The target was a bacterial DUF3471 domain-containing protein, possibly just one domain of it. The site lay mostly on loops, where aromatic side chains sat beside polar and acidic ones.

Target sequence: LPTYAGTYDSAYWGPATISATESGLILTIGPARREYPLRHWEGDTFAFDPSGENAPPGSVSSARFADGTLTIDYFDENGLGTFTRGN

Starting design, a 64-residue minibinder: SPEDEIRKMLKEKMAELDKQGLSKSEFLIEFLEYAHALKQAMDPENAEIVSEIFNELLAEIINQ

Modelled complex:
Amino acid sequence: LPTYAGTYDSAYWGPATISATESGLILTIGPARREYPLRHWEGDTFAFDPSGENAPPGSVSSARFADGTLTIDYFDENGLGTFTRGN
Amino acid sequence: SPEDEIRKMLKEKMAELDKQGLSKSEFLIEFLEYAHALKQAMDPENAEIVSEIFNELLAEIINQ
């Protein structure tokens, strides 16, 4: 099974960390290290609510894993939403 | 015009963030969060204008 867990880096948005827990995958990102539970959607694509626990309804972002990258729709402005796995 | 007003709001936010001594990624994430919040508060036509101007300003930041 491919493992999604790890740190994915962006020169613009900083590191995004994926943690595997009993409840599933958790995305941690940003200077405040906000945590977002990922919901499985299809294949290697997951979804989360970027506004967090007090989010208005309707805020959903995808998170797609492919070939050592993580592409997050919420950060994909100007095509900059792809984070690359660091070793 | 709506474009002029939106550009002013985004530039004022950039100036506010510049005063906070943030790292580049902190600045960009806060700016992105503001843009998303602004789009959520507006009708679809104005939200599209926010997206267009935000991407223009973001390109200026990352390219220069």
């Amino acid at each position: 099974l491919p493992t999604y867990a790890g740190t994915y880096d962006s020169a613009y948005w900083g590191p995004a960390t994926i943690s595997a827990t009993e409840s599933g995958l958790i995305l941690t990102i940003g200077p405040a290290r906000r945590e977002y539970p990922l919901r499985h959607w299809e294949g290697d694509t997951f979804a989360f609510d970027p506004s967090g626990e007090n989010a208005p309804p309707g805020s959903v972002s995808s998170a797609r894993f492919a070939d050592g990258t993580l592409t997050i729709d919420y950060f994909d402005e100007n095509g900059l939403g792809t984070f690359t796995r660091g070793n | 015009s709506p474009e002029d007003e939106i550009r002013k709001m985004l530039k004022e936010k950039m100036a506010e963030l510049d005063k906070q001594g943030l790292s580049k990624s902190e600045f960009l994430i806060e700016f992105l969060e503001y843009a998303h919040a602004l789009k959520q508060a507006m009708d679809p036509e104005n939200a599209e204008i926010v997206s267009e101007i935000f991407n223009e300003l973001l390109a200026e930041i990352i390219n220069q």

All structures and binding effects described here were predicted by computation, and none was measured.

The binder met the site with two helices. On helix 2, S25, L28, I29 and L32 gathered around the target's W13, while H36 lay against target Y74 and hydrogen-bonded to its backbone. On helix 3, F54, N55, L58 and I62 covered the target's E77, N78 and L80. Each trial applied swaps to the baseline, the best design up to then, and was compared with it.

Trial 1 combined E33Y and H36Y on helix 2 and scored far below the baseline. The binder's E33 had only grazed target R34 and Y74, whereas H36 had both packed and hydrogen-bonded at Y74. Two tyrosines may have crowded this spot, but the variant had no reliable binding pose in which to check.

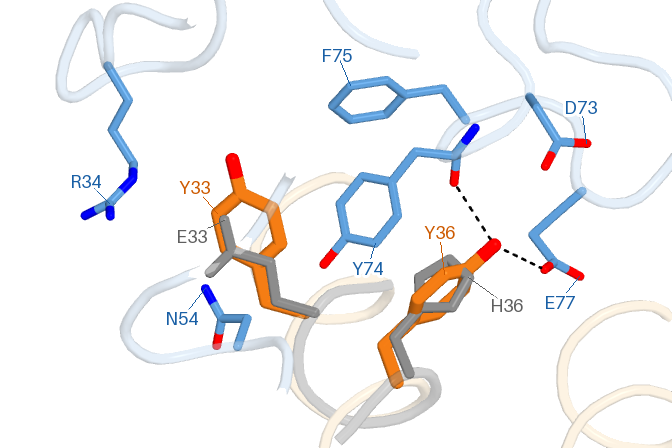
H36Y and E33Y near target R34, Y74 and E77, with old side chains gray, new ones orange and target residues blue. Throughout, dashed lines are the polar contacts of just the one model drawn; only those that persist from model to model count as bonds in the text.

Trial 2, L28E with N55D, gave a large predicted loss. The binder's L28 had rested on target Y12 and W13, and its N55 had hydrogen-bonded to target E77 and N78. No dependable pose emerged. Aspartate lacks asparagine's donor group and plausibly repelled E77, while glutamate put a charge against aromatic rings.

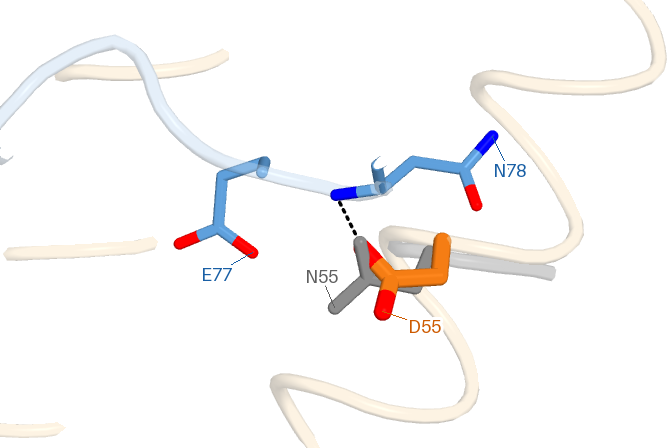
N55D beside target E77 and N78.

In trial 3, S25I, L28I and F54K were predicted to impair binding severely. The original residues had touched target W13, Y12 and E77, so both helices' footing changed at once. A lysine near E77 might have seemed attractive, but this variant could not be placed with confidence, leaving the cause unresolved.

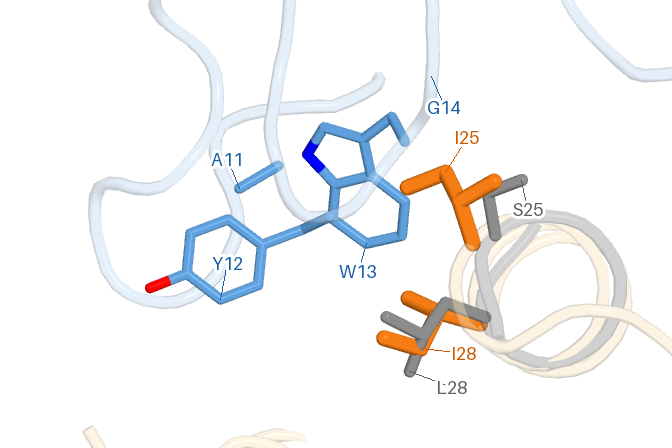
S25I and L28I, overlaid on the earlier design's pose, near target Y12 and W13.

Trial 4 made I61L and I62L on helix 3, and the result was expected to be a weaker binder. Position 61 had no lasting target contact either way. I62 had reached both Y12 and L80 of the target, but leucine kept only Y12, suggesting that isoleucine's branching fitted better there.

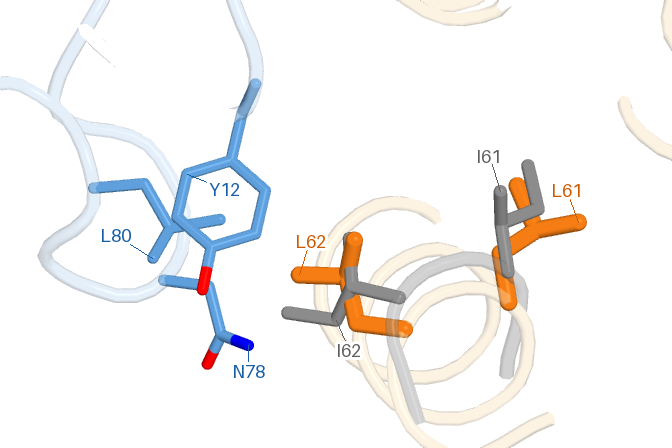
I62L and I61L with target Y12, N78 and L80.

Trial 5 brought together H36K, N55D and A59E and scored far below the baseline. It replaced the histidine that held target Y74 and introduced two acids near target E77 and N78, where A59 had made only glancing contact. The pose was uncertain, so charge repulsion and loss of the histidine both remained possible explanations.

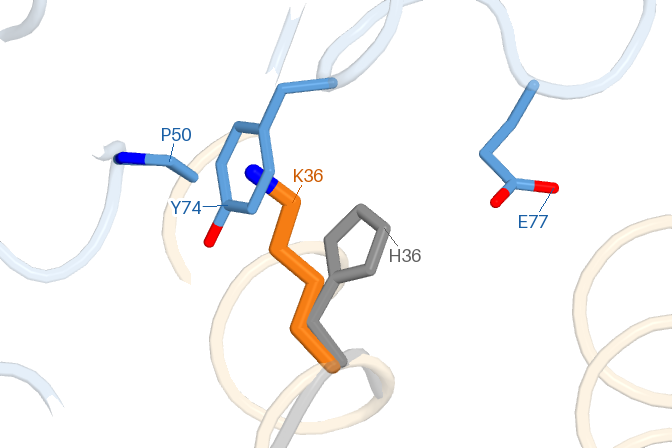
H36K, overlaid on the earlier design's pose, near target Y74 and E77.

Trial 6 paired E33D with Q40I for a predicted gain. The shorter D33 hydrogen-bonded to target Y74, which glutamate had hardly reached, while I40 gave up glutamine's hydrogen bond to target S59. The binder's N55 also gained a backbone hydrogen bond to target N78. The new bonds may have outweighed the lost one, and both swaps entered the baseline.

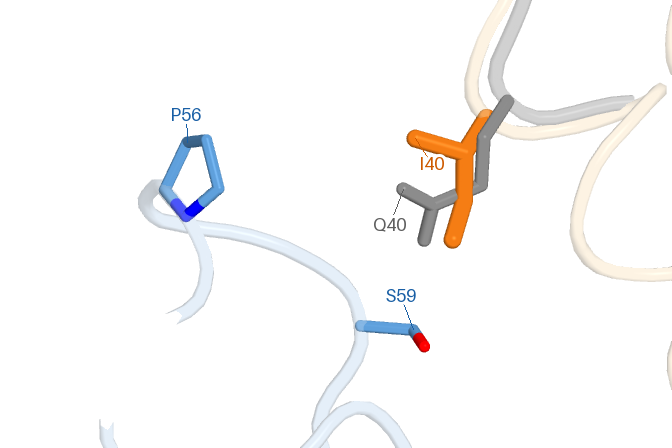
Q40I beside target P56 and S59.

With I29F and N55S, trial 7 scored below the baseline. The binder's F29 left target W13 for the target's own I29, G30, P31 and F75, and binder S25 also lost W13. S55 only brushed target N78, without asparagine's hydrogen bonds. The larger ring found more neighbours but may have eased helix 2 away from the tryptophan.

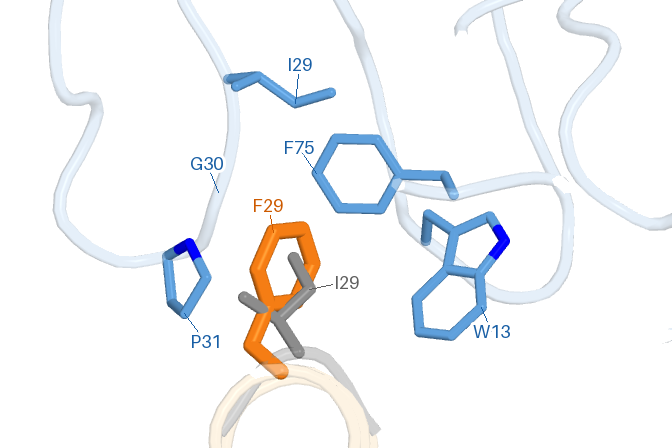
Binder swap I29F among the target's W13, I29, G30, P31 and F75.

Trial 8 introduced L10Y, L32N and N55S, which together were predicted to improve binding. Y10, on helix 1, made no steady target contact. N32 stayed on target W13 and traded leucine's packing against Y74 and F75 for a hydrogen bond to the Y74 backbone. S55 lacked the bond to target E77 but, unlike in the preceding trial, bonded to N78 through both backbone and side chain. Serine's fit thus seemed to depend on its surroundings. All three swaps were carried forward.

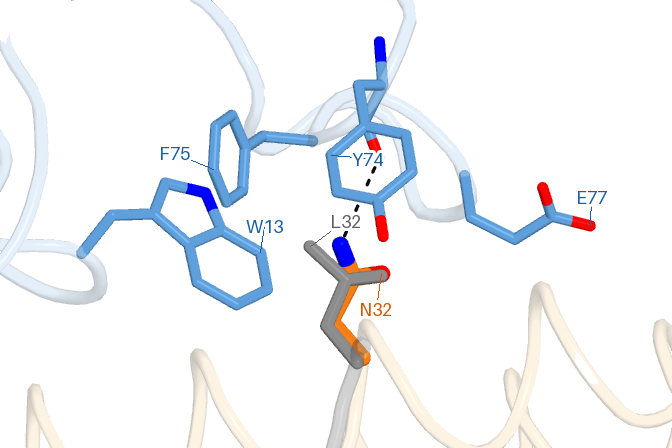
L32N with target W13, Y74, F75 and E77.

Trial 9 tested I29A and A59V, and the variant was expected to be a much weaker binder. Alanine removed most of a side chain that had leaned on target W13, and valine added bulk where A59 had skimmed target N78. Either could have unsettled the interface, for which no trustworthy pose was obtained.

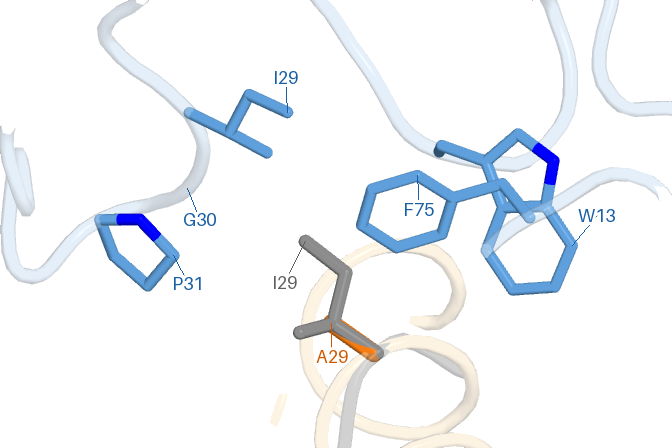
Binder swap I29A, overlaid on the earlier design's pose, near target W13, P31 and F75.

L28E, I40V and S55G, in trial 10, produced a large predicted loss. E28 still lay on target Y12 and W13, V40 still touched target P56, and G55 kept only the backbone bond to target N78. Helix 2 picked up contacts around target N54 and P56, while binder S25 lost W13, A37 lost N54 and L58 lost N78. Partly burying a charge against rings, and putting a flexible glycine in a helix, were both plausible costs.

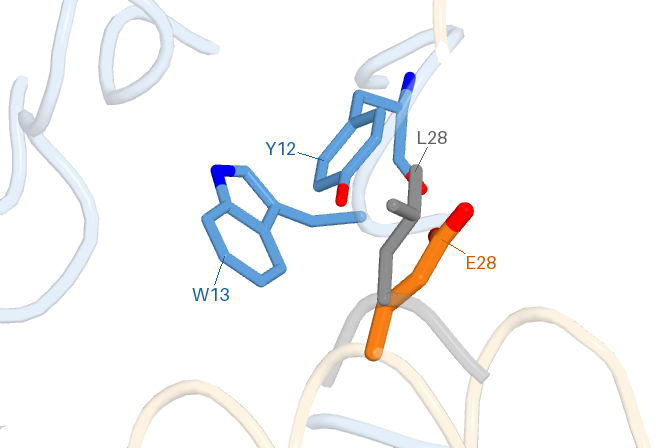
L28E against target Y12 and W13.

Trial 11 combined S25P, F54Y and L58F and scored about level with the baseline. P25 added target P31 to its contact with W13, and Y54 added target N78 to E77. F58 kept target W13 and L80 but lost N78, and binder S55 lost its backbone bond to that residue. The changes may have cancelled out, and none was retained.

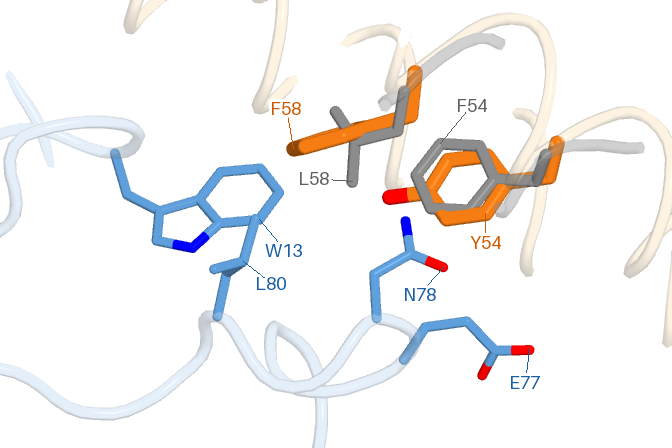
L58F and F54Y near target W13, E77, N78 and L80.

In trial 12, N32L and D33E restored two starting residues with little change in predicted binding. Both hydrogen bonds from these positions to target Y74 disappeared, but L32 packed broadly against target W13, Y74, F75 and E77. Nonpolar packing apparently could stand in for the polar pair. The baseline kept N32 and D33.

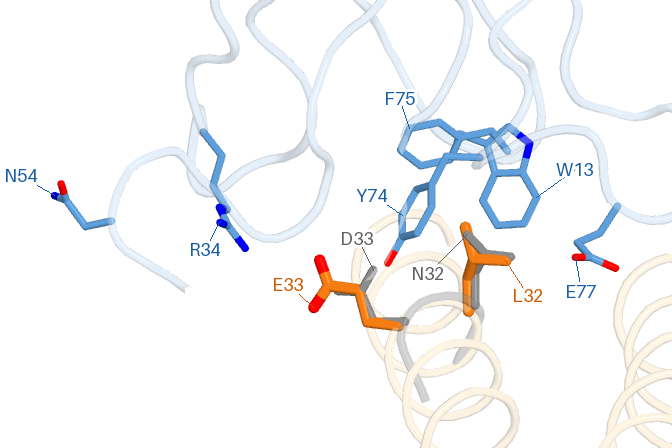
N32L and D33E near target W13, R34, Y74 and F75.

Trial 13, H36V with F54T, was predicted to impair binding greatly. Valine could not reproduce histidine's hydrogen bond to the target Y74 backbone, and threonine offered much less surface to target E77 than phenylalanine had. Both are also branched close to the backbone, which suits helices poorly. Without a credible pose, these reasons remained inferences.

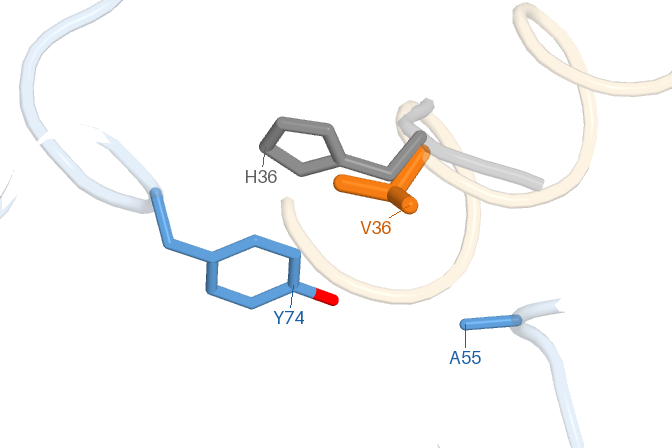
H36V, overlaid on the earlier design's pose, near target A55 and Y74.

Trial 14 made K24F, S25P and E30D on helix 2, and this design was expected to be a stronger binder. Positions 24 and 30 had lacked steady contacts, but now F24 packed against target Y12 and D30 formed a salt bridge with target R34. P25 lay on target W13, G14 and P31, and binder I29 gained target F75. Proline is well tolerated in a helix's first turn, though it had also appeared in trial 11 without a net gain. The wider footprint probably helped, and all three swaps joined the baseline.

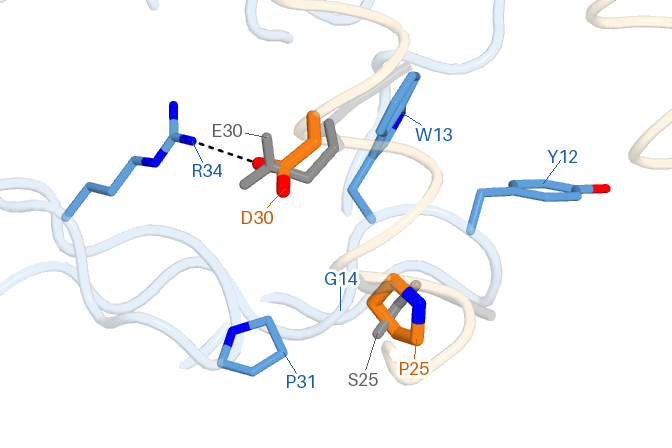
S25P and E30D with target W13, G14, P31 and R34.

For trial 15, E26D and L58M gave a predicted loss. D26 touched target P31 just as glutamate had. M58, however, lay against target W13 and N78 instead of leucine's partners, E77 and L80. Losing the nonpolar contact with L80 was a possible cause, although the swaps were not tested apart.

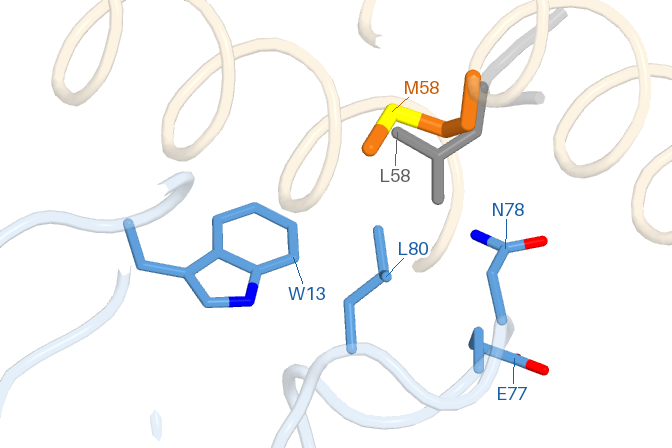
L58M among target W13, E77, N78 and L80.

Trial 16 applied E26R, F54L and S55R and scored far below the baseline. It reversed the charge beside target P31, removed the ring over target E77, and put a long arginine where serine had bonded closely to target N78. Crowding or lost packing may have contributed, but the model did not settle on a convincing pose.

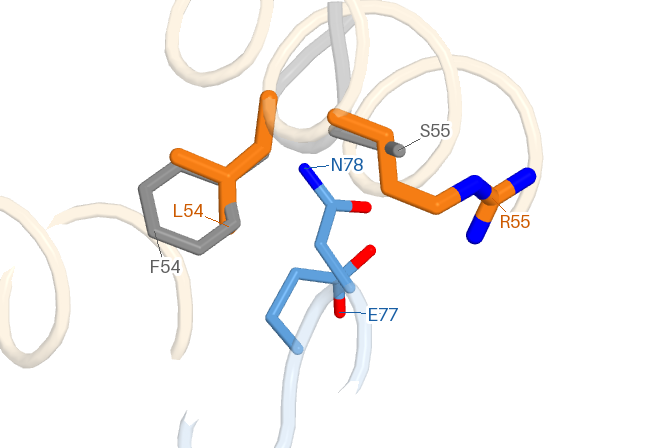
S55R and F54L, overlaid on the earlier design's pose, near target E77 and N78.

Trial 17 used E26M, F54I and A59Y, and the predicted loss was large. The binder's residue beside target P31 became nonpolar, its ring at target E77 was again removed, and a bulky tyrosine replaced the alanine near target N78. The pose was too uncertain to show which change mattered.

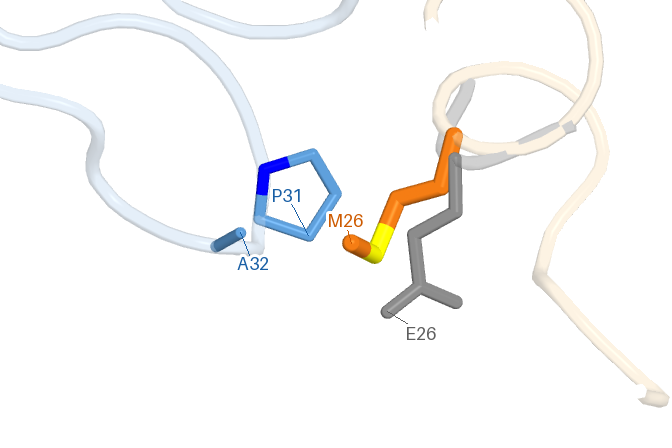
E26M, overlaid on the earlier design's pose, near target P31 and A32.

The best design overall came from trial 14. It carried L10Y, K24F, S25P, E30D, L32N, E33D, Q40I and N55S, scored far above the starting design, and had a confidently predicted interface.

Final sequence: SPEDEIRKMYKEKMAELDKQGLSFPEFLIDFNDYAHALKIAMDPENAEIVSEIFSELLAEIINQ

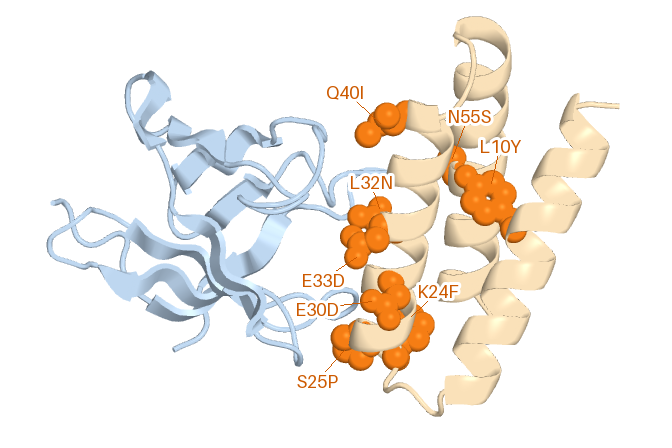
The whole final complex, with the target pale blue, the binder pale orange and side chains that differ from the start as orange spheres.

Because swaps always came in groups, the preferences at single positions remained tentative. The predictions favored nonpolar cover over the target's Y12 and W13, supplied by binder F24, P25, L28 and I29. Further along helix 2, they favored histidine at 36 against target Y74, and short acids at 30 and 33, both salt-bridged to target R34 in the final design. Binder positions 32 and 33 served about equally as asparagine with aspartate or leucine with glutamate. On helix 3, the preferred set was an aromatic ring at 54 over target E77, a small neutral hydrogen-bonding residue at 55 for target N78, and L58 and I62 against target L80.

The predictions argued against replacing H36, removing the ring at 54, putting an acid at 28, or changing I29 to alanine or phenylalanine. Variants with a charged residue or glycine at 55, or anything larger than alanine at 59, also scored far below their baselines.